# Fitting a minibinder to a YhaV family toxin

This site on a YhaV family toxin, from a type II toxin-antitoxin system, poses a problem of mixed chemistry. Its helices carry oily and aromatic side chains alongside charged ones, and a binder has to cover the former without cutting the latter off from water or a polar partner.

Target sequence: MTTPPALRPEHFTRAETAEFHRLMTHLVATCRAVADEYPDGWRAPSPERPVDFGASMTLIADLSRTLGHTRRRIRRIGDGARYRLHTGGPTPGRRR

Starting minibinder, 63 residues: ARRDRELGLTPRERRHRQRRLRLFRGLVSSQIDFDPELFSPEFAGEFVREFAAIRAEIDAALA

Backbone model:
Amino acid sequence: MTTPPALRPEHFTRAETAEFHRLMTHLVATCRAVADEYPDGWRAPSPERPVDFGASMTLIADLSRTLGHTRRRIRRIGDGARYRLHTGGPTPGRRR
Amino acid sequence: ARRDRELGLTPRERRHRQRRLRLFRGLVSSQIDFDPELFSPEFAGEFVREFAAIRAEIDAALA
């Protein structure tokens, strides 16, 4: 086998597509939450909303961890589809 | 930058803010090494718009 065929949407099960949707929604929500909280430094500070550089580093660390987990899960879904294509495995509708 | 002056940050505080914003931008920019249309073509447009909006907010904060 020299070059695997390109992946297409029909190469994924419904469960894999639903999981991808869920993971991407979570990823966007996480990034949005950090953007809404962390960029307080782009708004004028006030006694009620001081700039907190320590808290912003905690948010960045949490984001990095979430992105890593999310990327690994998405990568495993793609790897599964590529494995099925390389081995002549079942069409969409089967589970691992 | 101009945003840093608006916040009244010292040069040291400005460097810290810029560093954190660049780290955040890097994380947002490198989050996906797959094609979202591949998994969910109907949903991909929503993802692209949301990431672009977050990225633009970070870029504005860095300006």
């Amino acid at each position: 086998m020299t070059t695997p065929p390109a992946l297409r949407p029909e190469h994924f099960t419904r469960a894999e597509t639903a999981e991808f949707h869920r993971l991407m929604t979570h990823l966007v929500a996480t990034c949005r939450a950090v953007a809404d909280e962390y960029p307080d430094g782009w708004r004028a500070p006030s006694p009620e909303r001081p700039v907190d550089f320590g808290a912003s580093m905690t948010l960045i660390a949490d984001l990095s961890r979430t992105l890593g987990h999310t990327r690994r899960r998405i990568r495993r879904i793609g790897d599964g589809a590529r494995y099925r294509l390389h081995t002549g495995g079942p069409t969409p509708g089967r589970r691992r | 930058a101009r945003r840093d002056r608006e916040l009244g940050l010292t040069p040291r505080e400005r460097r810290h803010r810029q560093r954190r914003l660049r780290l955040f931008r890097g994380l947002v920019s490198s989050q996906i090494d797959f094609d979202p249309e591949l998994f969910s073509p109907e949903f991909a447009g929503e993802f692209v718009r949301e990431f672009a909006a977050i990225r633009a907010e970070i870029d504005a904060a860095l300006a």

All structures and outcomes here were computed by a predictive model, not measured. Each variant was made from the working design, meaning the best one up to that point, and only improvements were carried forward.

## R20F and F24H

Both changes fell in the binder's second helix. R20 lay against target Y38, F53 and M57, with hydrogen bonds to S56 and the F53 backbone. Binder F24 sat among target V34, A35, Y38, I60 and L63.

The variant was predicted to underperform the starting design by a wide margin and could not be placed reliably. Putting a polar histidine in an oily pocket may have been costly, but the pair did not isolate either change.

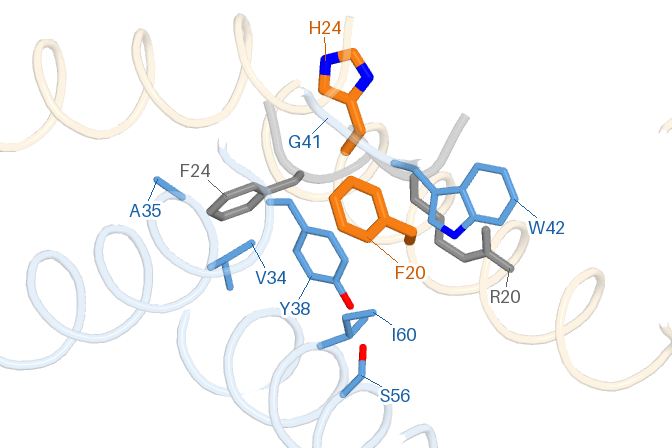
R20F and F24H near target V34, Y38, S56 and I60, with old side chains gray, new ones orange and target residues blue. Throughout, dashed lines are the polar contacts of just the one model drawn; only those that persist from model to model count as bonds in the text.

## F39I and F43Q

Binder F39, in the loop before the third helix, touched target F20 and I74. Binder F43, within that helix, touched target H21.

Versus the working design, the variant was predicted to bind about equally well. I39 still met target F20, while Q43 only grazed target T17. Neither ring seemed essential in this pose, though both stayed in the working design.

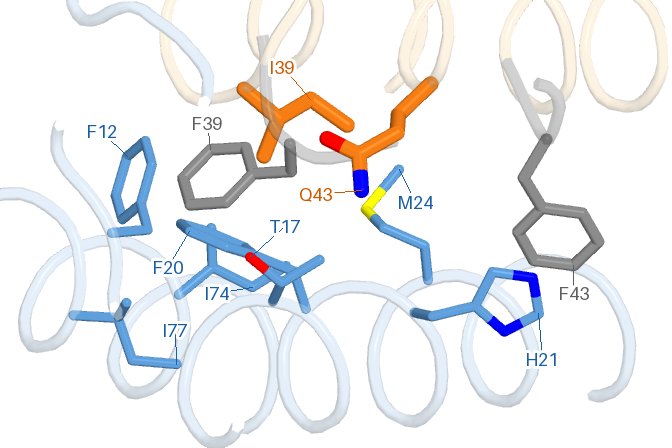
F39I and F43Q beside target T17, F20, H21 and I74.

## E42D

Binder E42, early in the third helix, had no consistent contact with the target.

Predicted binding improved over the working design, and E42D was kept. D42 itself only brushed target R8, but nearby binder S40 gained a backbone-to-backbone hydrogen bond with target L7, and contacts along the second helix rearranged. The shorter acid may have helped the binder's loop settle against the target's.

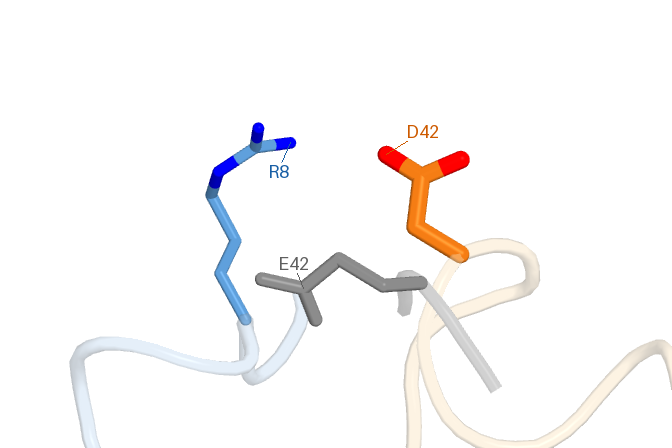
E42D beside target R8, with the old binder laid onto the new pose.

## H16R

In the second helix, binder H16 rested on target V51 and F53 and hydrogen-bonded to the F53 backbone.

H16R was expected to weaken the complex greatly. The arginine found no stable partner, the pose shifted, and contacts with target P45, M57 and L67 disappeared. A long, charged chain probably could not reproduce the compact ring's combination of packing and hydrogen bonding.

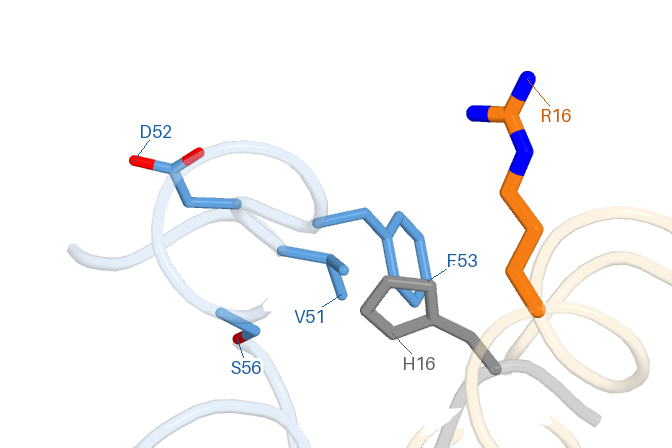
H16R near target V51, D52, F53 and S56.

## R17M and R20F

Both of these second-helix arginines leaned on target W42. R17 also hydrogen-bonded to the backbone of target G41, and R20 to target S56.

The pair outperformed the working design in the prediction and was adopted. M17 lay against target Y38 and W42, and binder F20 against target Y38, S56, L59 and I60. Nonpolar side chains apparently suited this largely hydrophobic patch. The result also made F24H the likelier cause of the earlier loss.

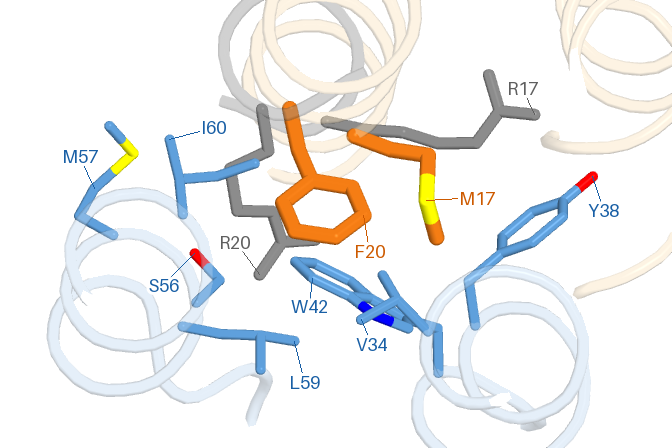
R17M and R20F among target Y38, W42, S56, L59 and I60.

## S30A and F51K

Binder S30, in the second helix, made a backbone hydrogen bond to target R71. Binder F51, in the third, covered target L27 and V28.

Compared with the working design, this variant was predicted to bind worse. A30 touched target L67, but K51 held no lasting contact. Trading a ring for a charge on an oily surface was a plausible cause, although S30A may have contributed.

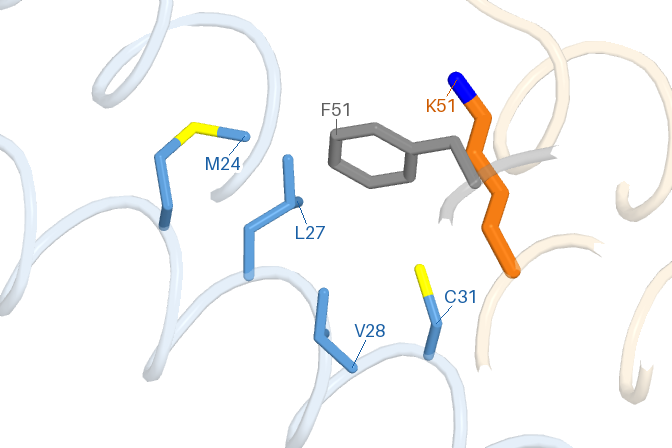
F51K facing target M24, L27, V28 and C31.

## D35L and L38N

Near the end of the second helix, binder D35 formed a salt bridge with target R75. Binder L38 touched target L7, G78 and R82 and shared a backbone hydrogen bond with that L7.

Modelled binding improved, and both changes joined the working design. L35 reached target F20 and M24, while N38 retained only the backbone bond. The new hydrophobic packing may have outweighed the lost salt bridge, but neither change was tested alone.

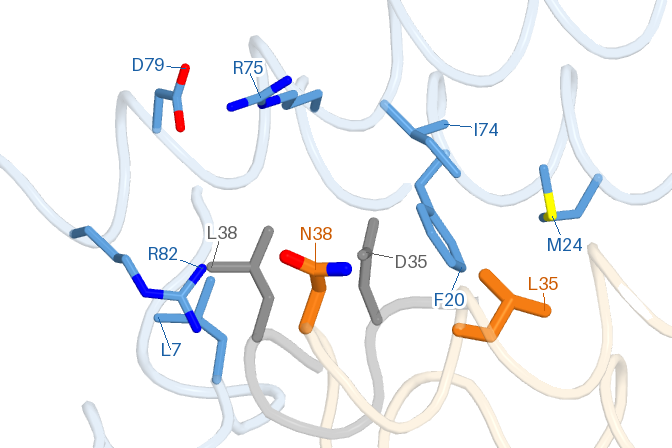
D35L and L38N with target L7, F20, M24, R75 and R82.

## Q31S and I54L

Binder Q31, in the second helix, lay along target L27 and L67 and hydrogen-bonded to R71. Binder I54, in the third, met target C31 and R32.

These changes were expected to weaken the complex. S31 scarcely reached the target leucines, and L54 held only C31. Binder S30 lost its backbone bond to R71, and binder E50 its salt bridge with R32. Serine was perhaps too short, or leucine's different branching may have unsettled R32.

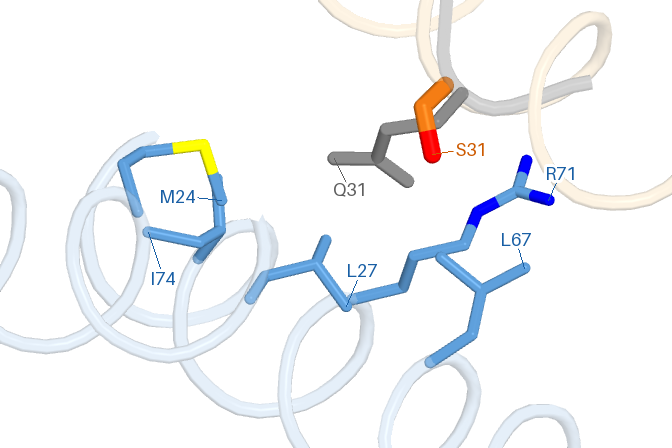
Q31S near target L27, L67 and R71.

## R12L

Binder R12, early in the second helix, rested against target F53.

R12L roughly matched the working design in predicted binding and was set aside. Leucine touched the same ring, suggesting that the contact relied on the side chain's carbon atoms more than its charge.

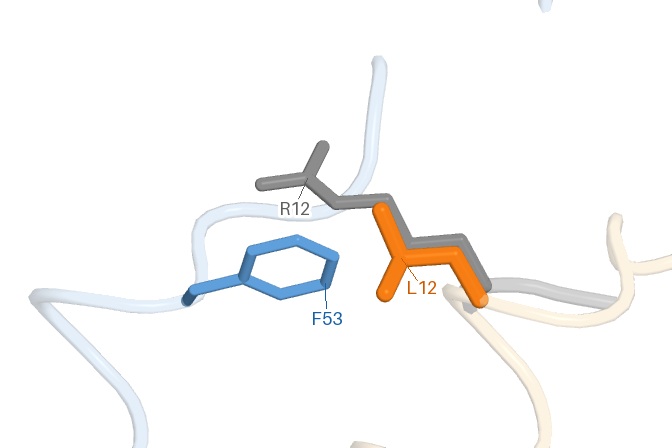
R12L beside target F53.

## F51M

In the third helix, binder F51 now covered target L27, V28 and C31.

Versus the working design, F51M was predicted to bind about as well, so phenylalanine stayed. Methionine preserved the contacts with target V28 and C31. Taken with the lysine variant, this suggested that the position needed hydrophobic bulk, though not necessarily a ring.

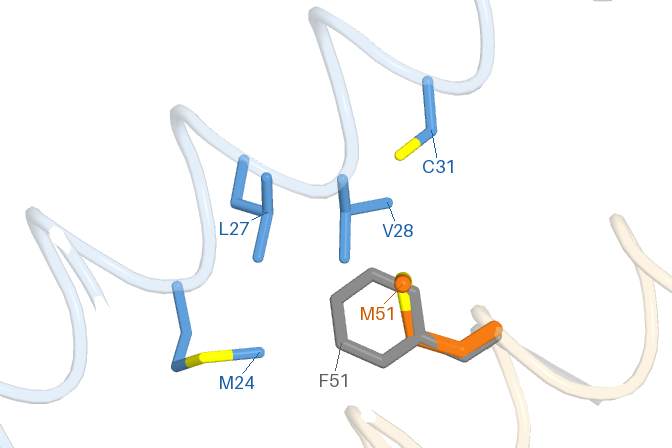
F51M facing target L27, V28 and C31.

## S40Y

Binder loop residue S40 touched target R8 and hydrogen-bonded to the backbone of target L7 through both its own backbone and its hydroxyl.

Computed binding deteriorated sharply against the working design. Y40 merely skimmed L7, and binder A44 parted from target F20. Tyrosine also has a hydroxyl, but carries it beyond a bulky ring, probably too far out for this close pairing of backbones.

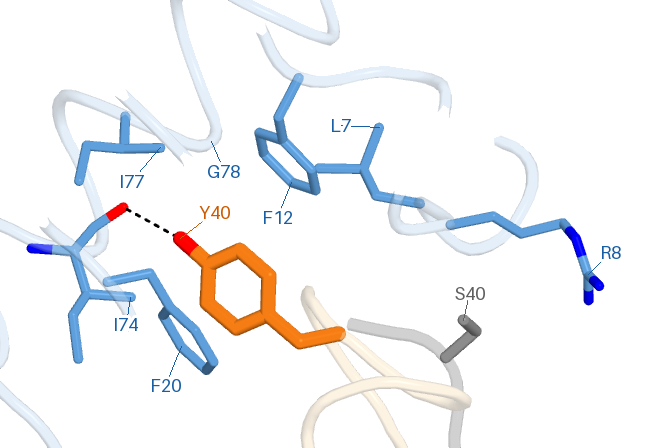
S40Y near target L7, R8, F12 and F20.

## D42N and F43W

In the third helix, binder D42 by now formed a salt bridge with target R8 and touched P9. Binder F43 nestled among target P9, F12, T17 and F20.

The pair was expected to weaken the complex substantially. W43 kept the same neighbors, but N42 had no steady partner, and binder A44 lost target F20. Removing the negative charge was the more visible explanation, though crowding by tryptophan could not be excluded.

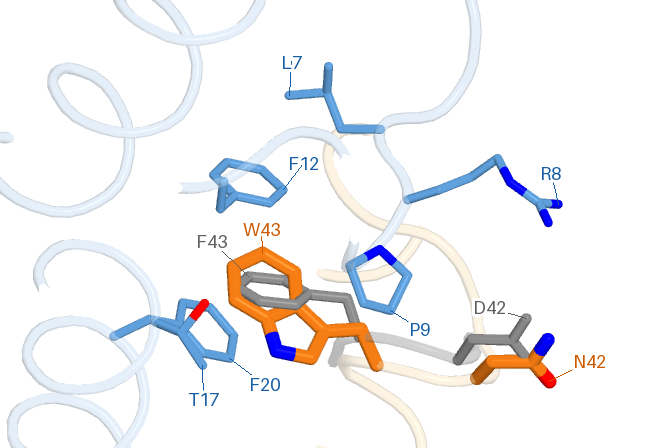
D42N and F43W with target R8, P9, F12, T17 and F20.

## E13V and A44K

Binder E13, in the second helix, touched target V51 and F53. Binder A44, in the third, sat against target F20.

The variant was predicted to underperform the working design. V13 kept the glutamate's partners, whereas K44 made no stable contact, and hydrogen bonds from binder S30 and Q31 to target R71 were lost. Lysine may have fitted poorly where a methyl group had met an aromatic ring, although it was not tested alone.

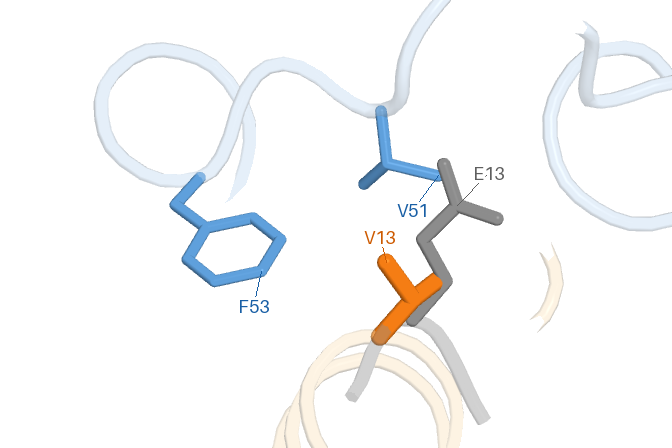
E13V beside target V51 and F53.

## H16Q and F39I

At this stage, second-helix H16 contacted target W42, F53 and M57 and hydrogen-bonded to S56. In the binder's loop, F39 touched target F12, F20, I74 and G78.

Relative to the working design, the pair was predicted to bind worse. Q16 held only W42 and F53, and I39 no longer reached G78. F39I had been tolerated earlier, which cast suspicion on H16Q, but F39 had since gained neighbors and might have mattered more.

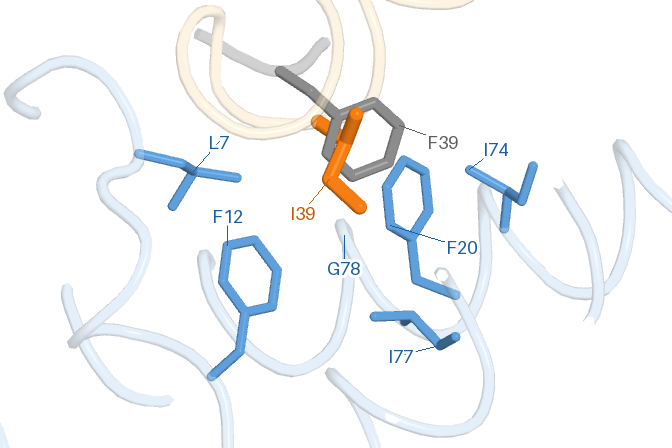
F39I among target F12, F20, I74 and G78.

## E13A

This change trimmed binder E13, which lay against target V51 and F53, to a methyl group.

Predicted binding held about steady, and the working design kept E13. Alanine made only glancing contact with those residues, so that packing probably contributed little. This also pointed toward A44K as the trouble in the earlier pair with E13V.

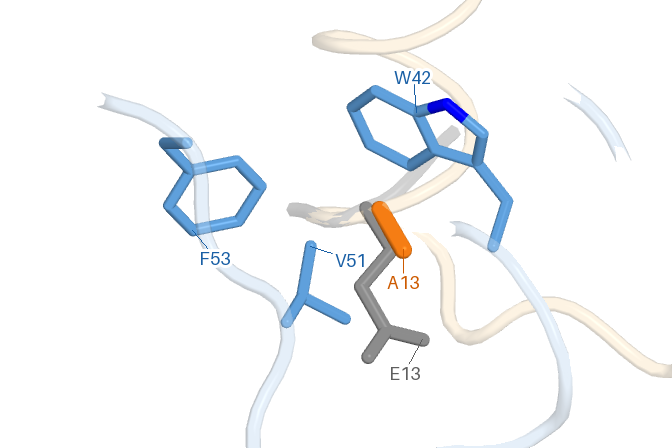
E13A near target W42, V51 and F53.

## N38W

Binder N38, at the end of the second helix, met the target only through a backbone hydrogen bond with L7.

N38W was expected to leave the complex about as stable and was not adopted. Tryptophan kept that bond and spread over target R75, G78, D79 and R82, while binder E37 gained a backbone bond to R82. Covering charged residues that are already well solvated may have offered little net benefit.

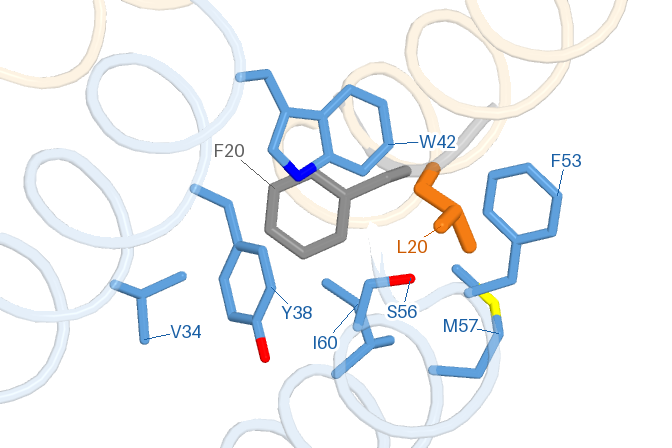
N38W with target L7, R75, G78, D79 and R82.

## F20L and L35N

In the second helix, binder F20 sat among target V34, Y38, S56, M57 and I60. Binder L35 covered target F20 and M24.

The variant fell far short of the working design in predicted binding. No reliable pose emerged, so there were no new contacts to explain the result. Shrinking one hydrophobic side chain while making another polar plausibly loosened separate stretches of the helix.

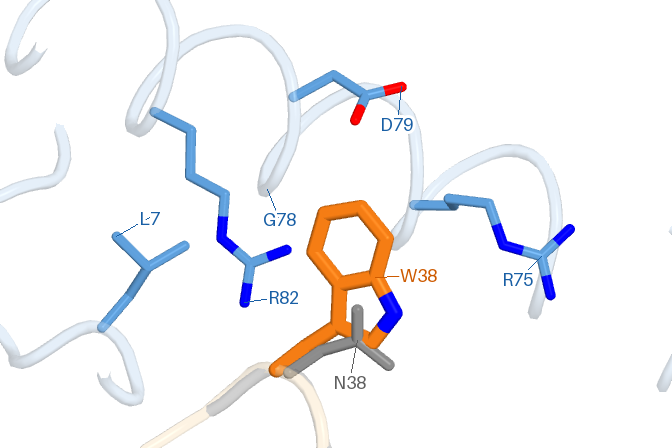
F20L near target V34, Y38, M57 and I60, with the variant laid onto the earlier design's pose.

## L9F

Binder L9, in the loop before the second helix, touched target W42.

Versus the working design, L9F was predicted to bind about equally well, and leucine stayed. The ring kept W42 and added target V51. Extra contact at this edge of the interface seemed to count for little.

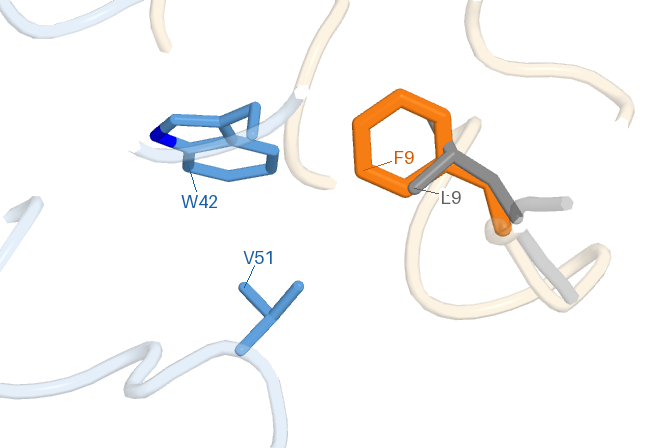
L9F beside target W42 and V51.

## E50H

Binder E50, in the third helix, rested on target V28 and formed a salt bridge with target R32.

Modelled binding held roughly steady, and the change was left out. Histidine kept the contact with target V28 without the salt bridge, and binder L9 picked up target P45. The bridge may have been dispensable because binder E57 also paired with R32 in the working design.

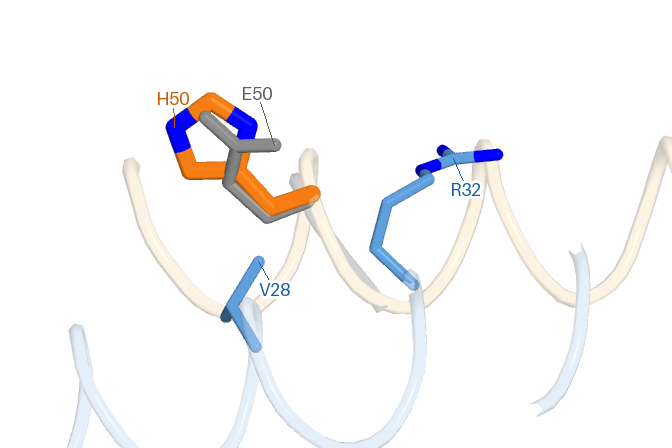
E50H near target V28 and R32.

## The final design

The best design carried R17M, R20F, D35L, L38N and E42D. It was predicted to bind far better than the start, with a confidently modelled interface.

Final sequence: ARRDRELGLTPRERRHMQRFLRLFRGLVSSQIDFLPENFSPDFAGEFVREFAAIRAEIDAALA

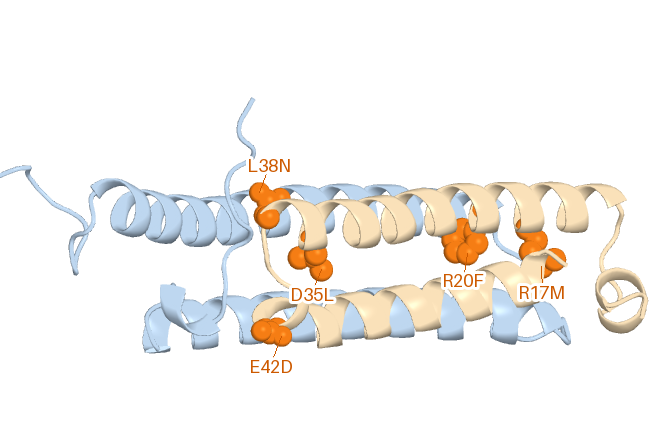
The whole final complex, with the target pale blue, the binder pale orange and side chains that differ from the start as orange spheres.

## What this target wants from a binder

The predictions favored a hydrophobic face along the binder's second and third helices. Binder M17, F20 and F24 covered the region around target Y38, W42 and I60, while binder L35, F39, F43 and A44 gathered around target F20. Binder position 51 accepted phenylalanine or methionine. Much of this evidence came from paired changes, so individual contributions remained uncertain.

The favored polar residues were those whose size fitted their partners: histidine at binder position 16 near target F53 and S56, serine at 40 against the backbone of target L7, aspartate at 42 beside target R8, and possibly glutamine at 31 reaching target R71. Binder positions 9, 12, 13, 38 and 50 tolerated the single changes tried, even when contacts came or went.

The predictions argued most directly against arginine at binder position 16 and bulky tyrosine at 40. With less certainty, they also favored keeping the charge at 42, avoiding lysine at 44 and 51, and keeping polar side chains out of 24 and 35.